# Fitting a helical minibinder to an aromatic patch with a charged rim

How does a small helical protein cover a surface that is both greasy and polar? The target, a cyclophilin TM1367-like domain-containing protein, presents tryptophan and tyrosine rings bordered by exposed loop backbone and charges of both signs. A binder must displace water from the rings while leaving the polar groups with partners.

Target sequence: MMETCALSRIPAKVKSSITFSENGLIAELQDLARSGMPYKVRLRFSGGVEAVCELEDDSELEKLLQESPFTAEANRWGDEIYFDLPIKLKLKGERTLMEVGEVAYWPEGNSLCLFFGPTPASRGDKPVAYSKVKPLGRVVEGLEDLRKVKDGEEIRVEITRG

Starting binder, 90 residues: QSREEMKEYFQKKIEGIKAFLAALLAAEAAAGPGSSAGKMSEKELFLMYKSVYDEIEAAPELNPADKKELVEMLRDAFYDFLEARARQNQ

Backbone model:
């Protein structure tokens, strides 16, 4: 079995730090997987679009998780959707030049931003935020369907940790 | 309203915004480089920008070339102001 082969490759140090059982090893592997981009944000737009974002491990996002689920209102700005958060995060903007599929926090608007193409601020093909944002992760499901989202749609926002 | 009338309407609206932003820049300079009193926030400026952008995009009288031209004029008006404001605050 592949699971048995994976167990046989685990270094003795790791095995000695875990109660030696399949359940203990599985728990360790689940902890490691969650350390990458552990926050998932599922967005259900009233027009029928759904999207999923994966966000980095940041203590400020734990605060946002505690507000889940919540509703918000979609705002379109070219090929960007942003929506206000129910709490303010202590994160500073870093850059305005974005890549397609990036998700970022906009401190000045207290908003989460999804970039899927050029914005009115863009001078080329890449997304440009209005002002500096903090990159947090990416859209992993539903990226192309975001183009169907209309300004003013209601969003059901669900955040889980992974 | 005709295409030409609507395009002129937005051109004049953008010129008015440029005049407002110039006056705002002068008022912020008079208040001093470290003061936040009387300054428009980044979000307030963005909402003004977005409001006009949305009107241009929604105008059925305008063709795509008109919309592109007006959006570019609008972008330049706001970013010219933002650049000048940044220099004042150094």
């Amino acid at each position: 079995m592949m699971e048995t082969c994976a167990l046989s490759r685990i270094p003795a140090k790791v095995k000695s730090s875990i109660t030696f059982s399949e359940n203990g090893l599985i728990a360790e592997l689940q902890d490691l997987a969650r350390s990458g981009m552990p926050y998932k944000v599922r967005l259900r737009f009233s027009g029928g679009v759904e999207a999923v974002c994966e966000l980095e491990d940041d203590s400020e996002l734990e605060k946002l998780l505690q507000e889940s689920p919540f509703t918000a209102e979609a705002n379109r700005w070219g090929d960007e959707i942003y929506f206000d958060l129910p709490i303010k995060l202590k994160l500073k903007g870093e850059r305005t030049l974005m890549e397609v599929g990036e998700v970022a926090y906009w401190p000045e608007g207290n908003s989460l931003c999804l970039f899927f193409g050029p914005t009115p601020a863009s001078r080329g093909d890449k997304p440009v935020a209005y002002s500096k944002v903090k990159p947090l992760g990416r859209v992993v499901e539903g990226l192309e369907d975001l183009r169907k989202v209309k300004d003013g749609e209601e969003i059901r926002v669900e955040i889980t940790r992974g | 309203q005709s295409r030409e009338e609507m395009k002129e309407y937005f051109q004049k609206k953008i010129e008015g915004i440029k005049a407002f932003l110039a006056a705002l820049l002068a008022a912020e300079a008079a208040a001093g480089p470290g003061s936040s009193a009387g300054k428009m926030s980044e979000k307030e400026l963005f909402l003004m920008y977005k409001s006009v952008y949305d009107e241009i995009e929604a105008a059925p009288e305008l063709n795509p070339a008109d919309k592109k031209e007006l959006v570019e004029m609008l972008r330049d008006a706001f970013y010219d102001f933002l650049e000048a404001r940044a220099r004042q605050n150094q």

Every structure and outcome here is computed, and none has been checked by experiment. Each mutant is compared with its parent, the best design up to that point.

## The aromatic patch and its neighbouring loops

Problem: What happens with F46→L, in the binder's second helix?

Solution: Predicted binding is greatly reduced, and the parent stays. Binder F46 nestles among target W77, Y82, W106 and Y130. The mutant cannot be placed reliably on the target, so its contacts are unknown, but leucine plausibly lacks the broad, flat face that these rings favor.

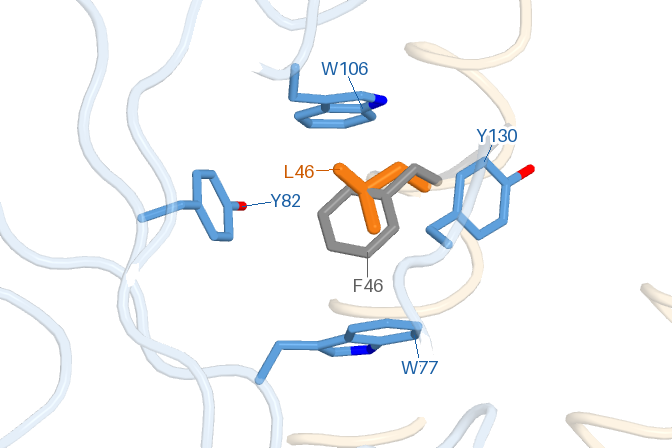
F46→L overlaid on the parent's pose, with the old side chain gray, the new one orange, and target W77, Y82, W106 and Y130 blue. These views use one predicted model apiece and draw its polar contacts as dashes; the text goes by what most predictions agree on, which may be fewer bonds.

Problem: How does L82→V, in the binder's third helix, fare?

Solution: It is predicted to be severely damaging and is dropped. Binder L82 rests against target Y130, whereas the mutant finds no dependable binding position. The shorter, β-branched valine may fail to reach the ring, and it is also less comfortable in a helix.

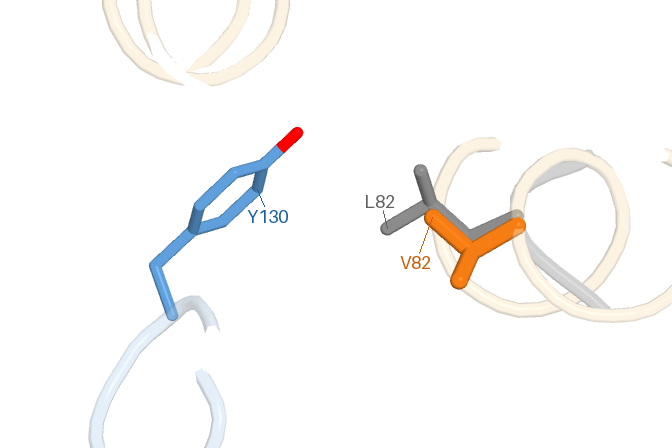
L82→V overlaid on the parent's pose, beside target Y130.

Problem: Suppose the third helix takes Y79→F and L82→K together. What follows?

Solution: Computed binding goes up sharply, and this mutant becomes the parent. Binder Y79 touches target A121 and hydrogen-bonds to the backbone of target Y130. F79 gives up that bond but lies against both residues. Binder K82 now supplies a bond to the same backbone while preserving leucine's contact with Y130, as suits a long hydrocarbon stem with a polar tip. Elsewhere, binder Y49 loses its bond to the backbone of target P120. The new division of labor may explain the gain, but neither mutation can be credited alone.

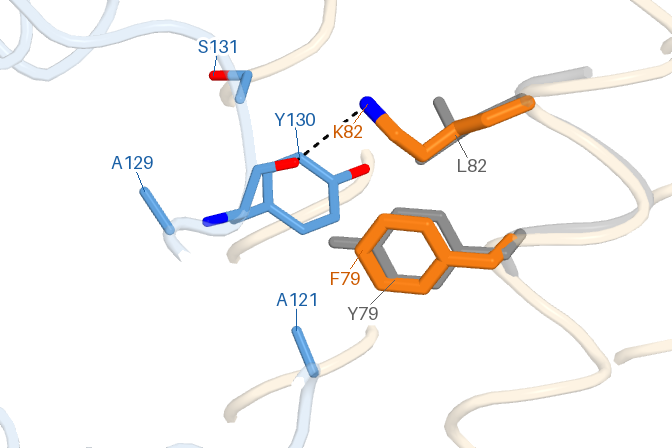
Y79→F and L82→K with target A121, A129, Y130 and S131.

Problem: What does R75→Q do on the same binder helix?

Solution: It gives a much poorer predicted binder and is set aside. Binder R75 stretches along target P120, A121 and R123 and hydrogen-bonds to the backbone of S122. Glutamine reaches only A121, touching it and bonding to its backbone. Arginine's coverage of this loop apparently outweighs the cost of lying near the positive target R123.

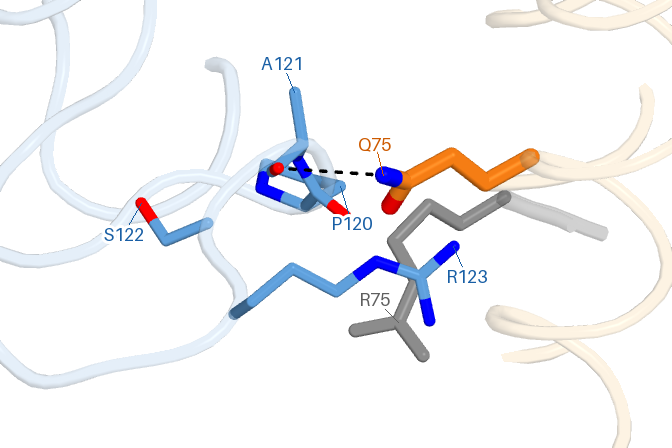
R75→Q beside target P120, A121, S122 and R123.

Problem: Back on the second helix, what comes of adding a hydroxyl through F46→Y?

Solution: Predicted binding is essentially unchanged, so the parent keeps phenylalanine. Binder Y46 retains the aromatic neighbours and adds a hydrogen bond to target Y82. Binder Y49 regains target P120, while binder K50 slips off target Y82. The ring seems to be what counts, and the new bond may only repay the cost of stripping water from the hydroxyl.

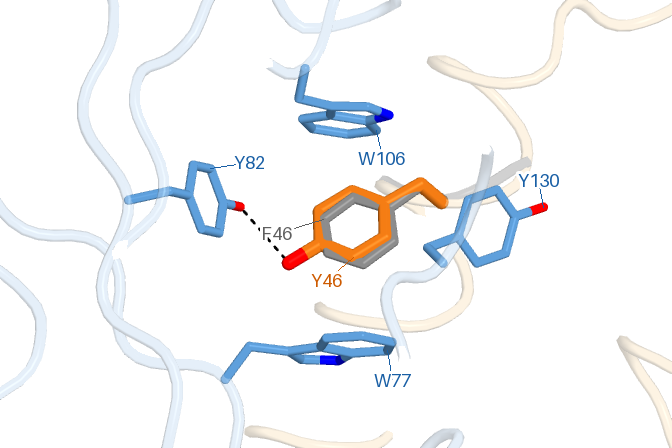
F46→Y among target W77, Y82, W106 and Y130.

Problem: And what of F46→E, which puts a carboxylate there?

Solution: Computed binding goes down, and phenylalanine stays. Binder E46 hydrogen-bonds to target W77 and Y82 and still touches Y82, W106 and Y130. However, binder K50, Y53 and F79 lose their packing against target Y82, W77 and Y130, respectively. The polar bonds probably compensate only in part for removing a ring and placing a charge among aromatics.

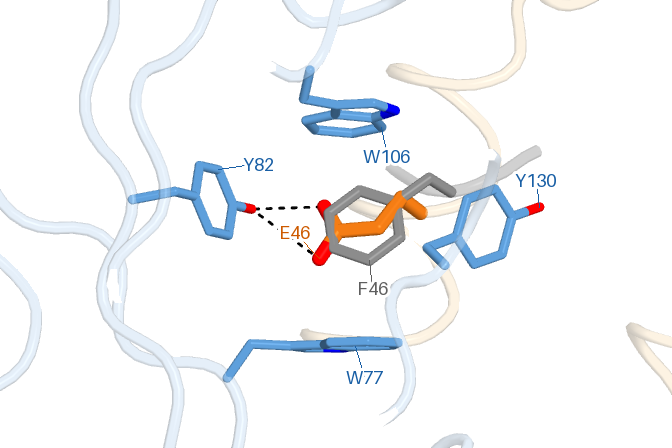
F46→E among target W77, Y82, W106 and Y130.

## The charged rim

Problem: E42→D and R75→N shorten a side chain on each of the binder's second and third helices. What is the result?

Solution: Predicted binding is strongly reduced, and neither mutation is kept. Binder E42 touches target E108 and Y130 and hydrogen-bonds to the latter; D42 loses Y130 and holds its charge near the negative E108. Binder N75 exchanges arginine's broad loop contact for a bond to the backbone of target P120. The salt bridge from binder D76 to target R123 also disappears. The loss resembles that of R75→Q, although either mutation could contribute.

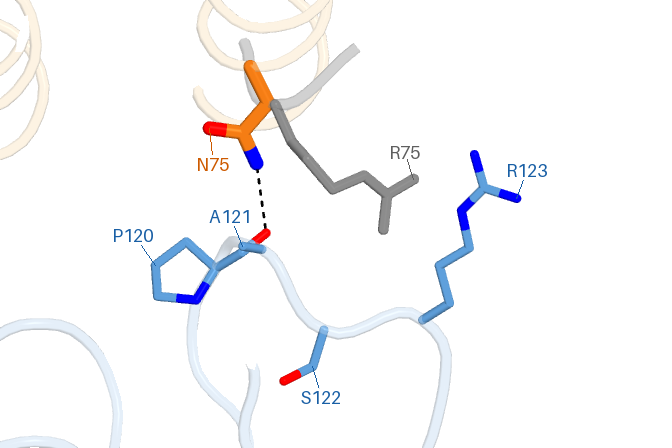
R75→N beside target P120, A121, S122 and R123.

Problem: How do the adjacent second-helix mutations E42→H and K43→H behave?

Solution: The pair is predicted to be highly damaging, so the parent stands. Binder H42 stays against target E108 but loses Y130 and its hydrogen bond. Binder H43 keeps lysine's contacts with target E108 and G109 and adds W106, while binder R75 stops packing against target R123. The extra ring contact seems insufficient to offset the losses, though the two mutations cannot be judged separately.

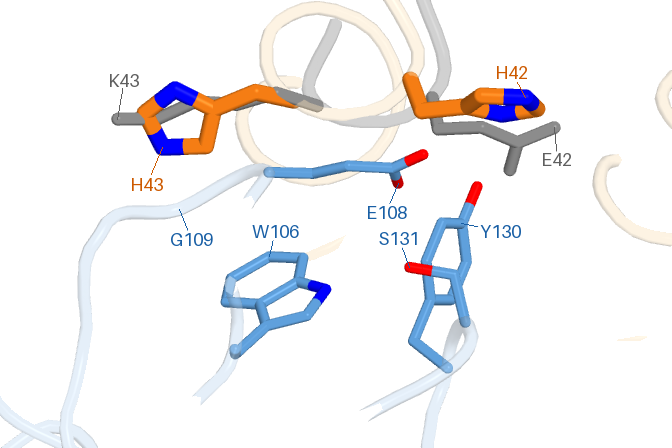
E42→H and K43→H with target W106, E108, G109, Y130 and S131.

Problem: What if the binder undergoes a single charge reversal, E42→R?

Solution: This is a poorer predicted binder, and glutamate is retained. Binder R42 forms a salt bridge with target E108 but leaves Y130. Binder F46 also loses target W77, binder K43 loses target G109, and binder R75 no longer bonds to target S122. A locally attractive charge pair may be costing fit across the interface.

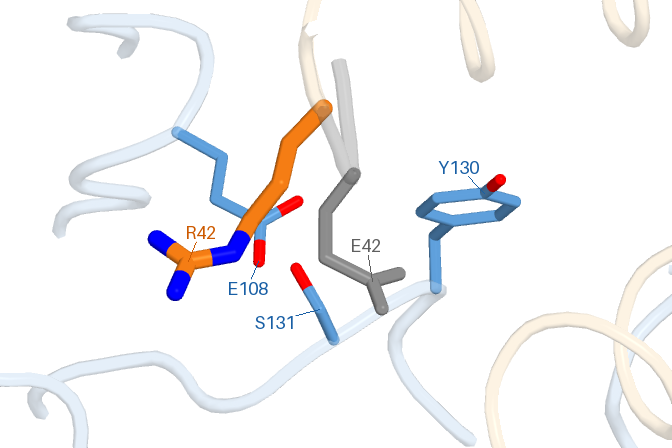
E42→R near target E108, Y130 and S131.

Problem: Consider D54→R on the binder's second helix with D76→W on its third. Which way does the prediction move?

Solution: Computed binding goes down steeply, and both aspartates stay. Binder R54 turns a like-charge encounter with target D151 into a salt bridge. Binder W76, however, only grazes target R123, where aspartate makes a salt bridge, and binder R75 loses its bond to target S122. Disturbing this loop may cost more than the new bridge returns, but neither mutation is tested alone.

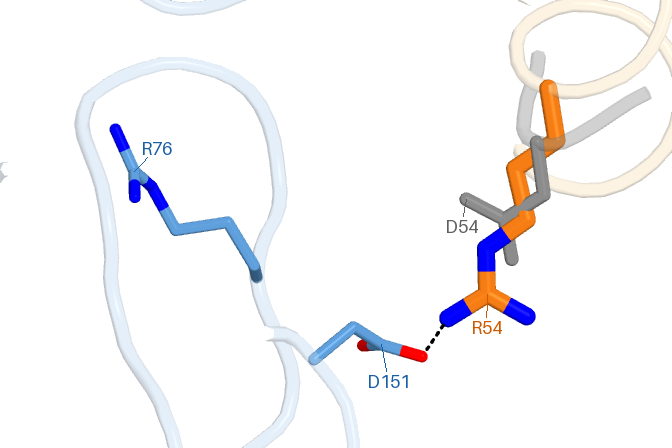
D54→R near target R76 and D151.

Problem: What follows from R75→E and D76→E, side by side in the binder?

Solution: Predicted binding is far lower, and the mutant is discarded. Of arginine's loop contacts, binder E75 keeps only target A121. Binder E76 preserves aspartate's charge, yet loses the bridge to target R123 and finds no lasting partner. Binder F79 also parts from target A121. Opposite charge alone appears insufficient here without suitable reach and geometry.

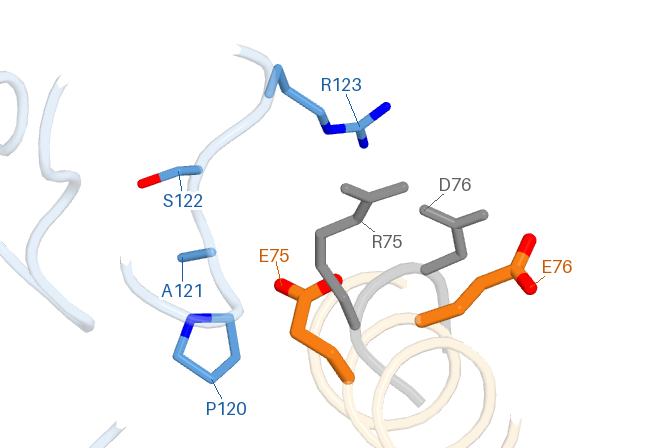
R75→E and D76→E beside target P120, A121, S122 and R123.

Problem: How does F46→Y fare when joined by K50→S, a turn along the binder's helix?

Solution: The combination is predicted to be very damaging and goes no further. Binder Y46 again keeps the ring contacts and bonds to target Y82. Binder K50 lies across target W77 and Y82 and forms a salt bridge with D151, whereas serine merely brushes W77. Since F46→Y alone is tolerated, losing lysine is the likely cause.

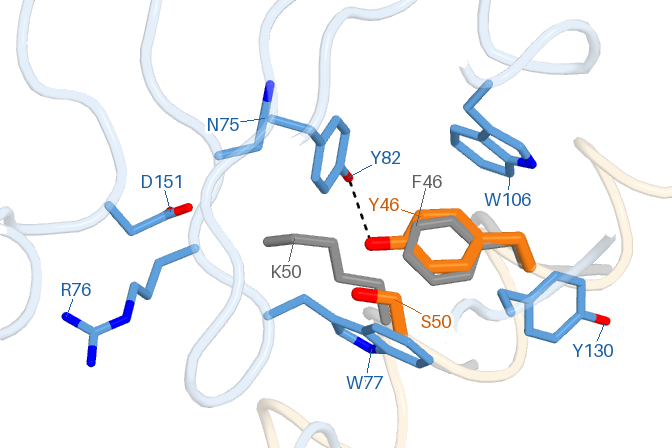
F46→Y and K50→S with target residues including W77, Y82, W106, Y130 and D151.

## The periphery and the second helix's face

Problem: What do P60→E, in a binder loop, and P64→E, in the third helix, do together?

Solution: They are predicted to be tolerated, with no clear gain, so the parent remains. Neither position holds a persistent contact with the target before or after, which probably explains the indifference.

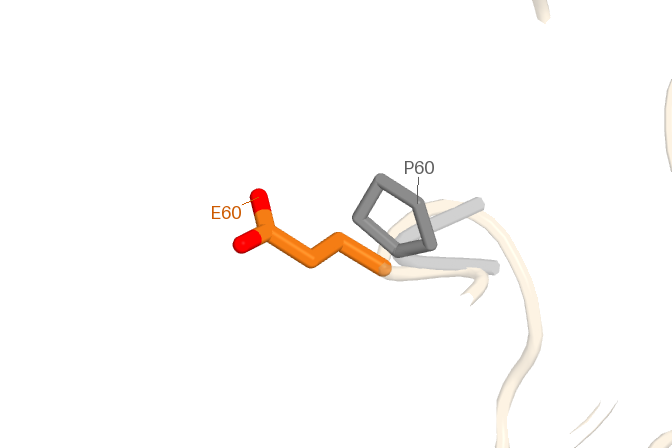
P60→E, with no target residue near enough to be drawn.

Problem: What is the effect of Y49→N in the binder's second helix?

Solution: Predicted binding is improved, and this mutant becomes the parent. Binder Y49 leans on target W77 and Y130. Asparagine keeps the Y130 contact and hydrogen-bonds to W77. Binder L45 now settles against target Y130 as binder E42 ceases to pack there. A compact amide may suit the tryptophan's polar edge while leaving its neighbours room to adjust.

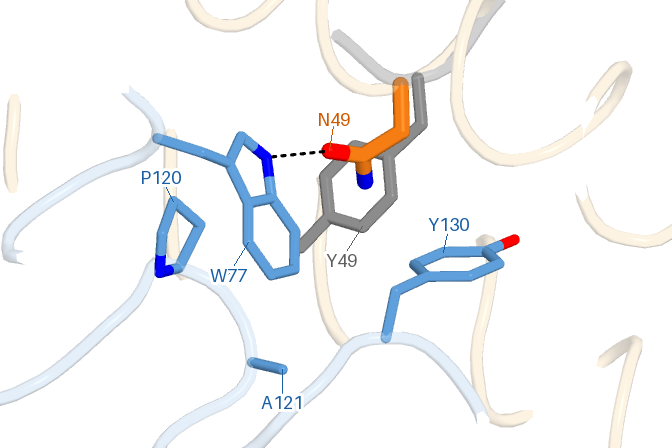
Y49→N with target W77, P120, A121 and Y130.

Problem: F46→W and D54→E enlarge two side chains on that helix. What happens?

Solution: The mutant is a far poorer predicted binder and is not adopted. Binder W46 meets the same rings as phenylalanine and adds a backbone hydrogen bond with target Y130, while binder E54 remains near the like-charged target D151. Binder K43 loses target E108 and G109, and binder L45 loses target Y130. The bulkier indole may wedge this stretch of helix away, though D54→E could share the responsibility.

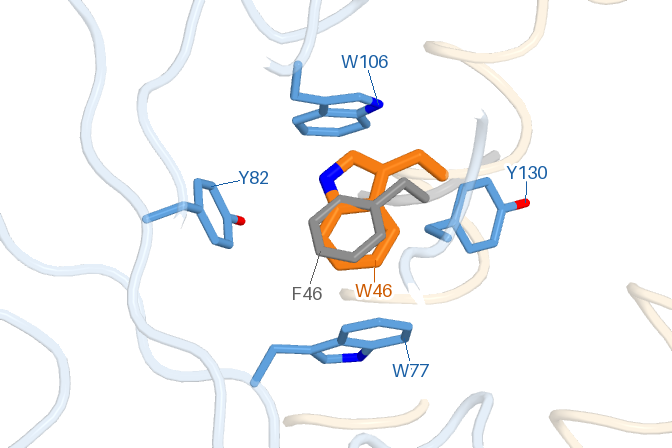
F46→W among target W77, Y82, W106 and Y130.

## The whole interface

The best design carries Y49→N, Y79→F and L82→K. It is a much better predicted binder than the start, and its interface is modelled with confidence.

Final sequence: QSREEMKEYFQKKIEGIKAFLAALLAAEAAAGPGSSAGKMSEKELFLMNKSVYDEIEAAPELNPADKKELVEMLRDAFFDFKEARARQNQ

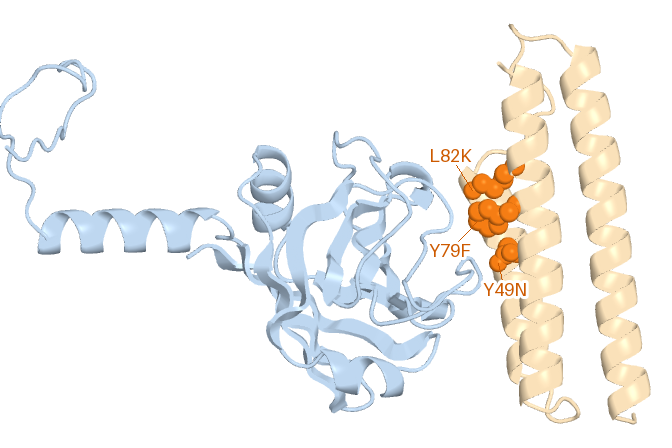
The final complex, with the target pale blue, the binder pale orange, and the side chains from Y49→N, Y79→F and L82→K as orange spheres.

What does this target want? On the binder's second helix, the predictions favor a six-membered aromatic ring at 46 for the target's aromatic patch, a small amide at 49 to bond with target W77, and lysine at 50 to cross the rings toward target D151. On the third helix, they favor arginine at 75 along the target's P120–R123 loop, probably supported by aspartate at 76, and the pairing of phenylalanine at 79 with lysine at 82 around target Y130. Glutamate remains the best of the residues tried at binder position 42.

The predictions argue against leucine, glutamate and perhaps tryptophan at binder position 46, valine at 82, and shorter side chains at 50 or 75. They also caution against designing by charge alone, since both mutants that gain a salt bridge lose contacts elsewhere and have lower computed binding.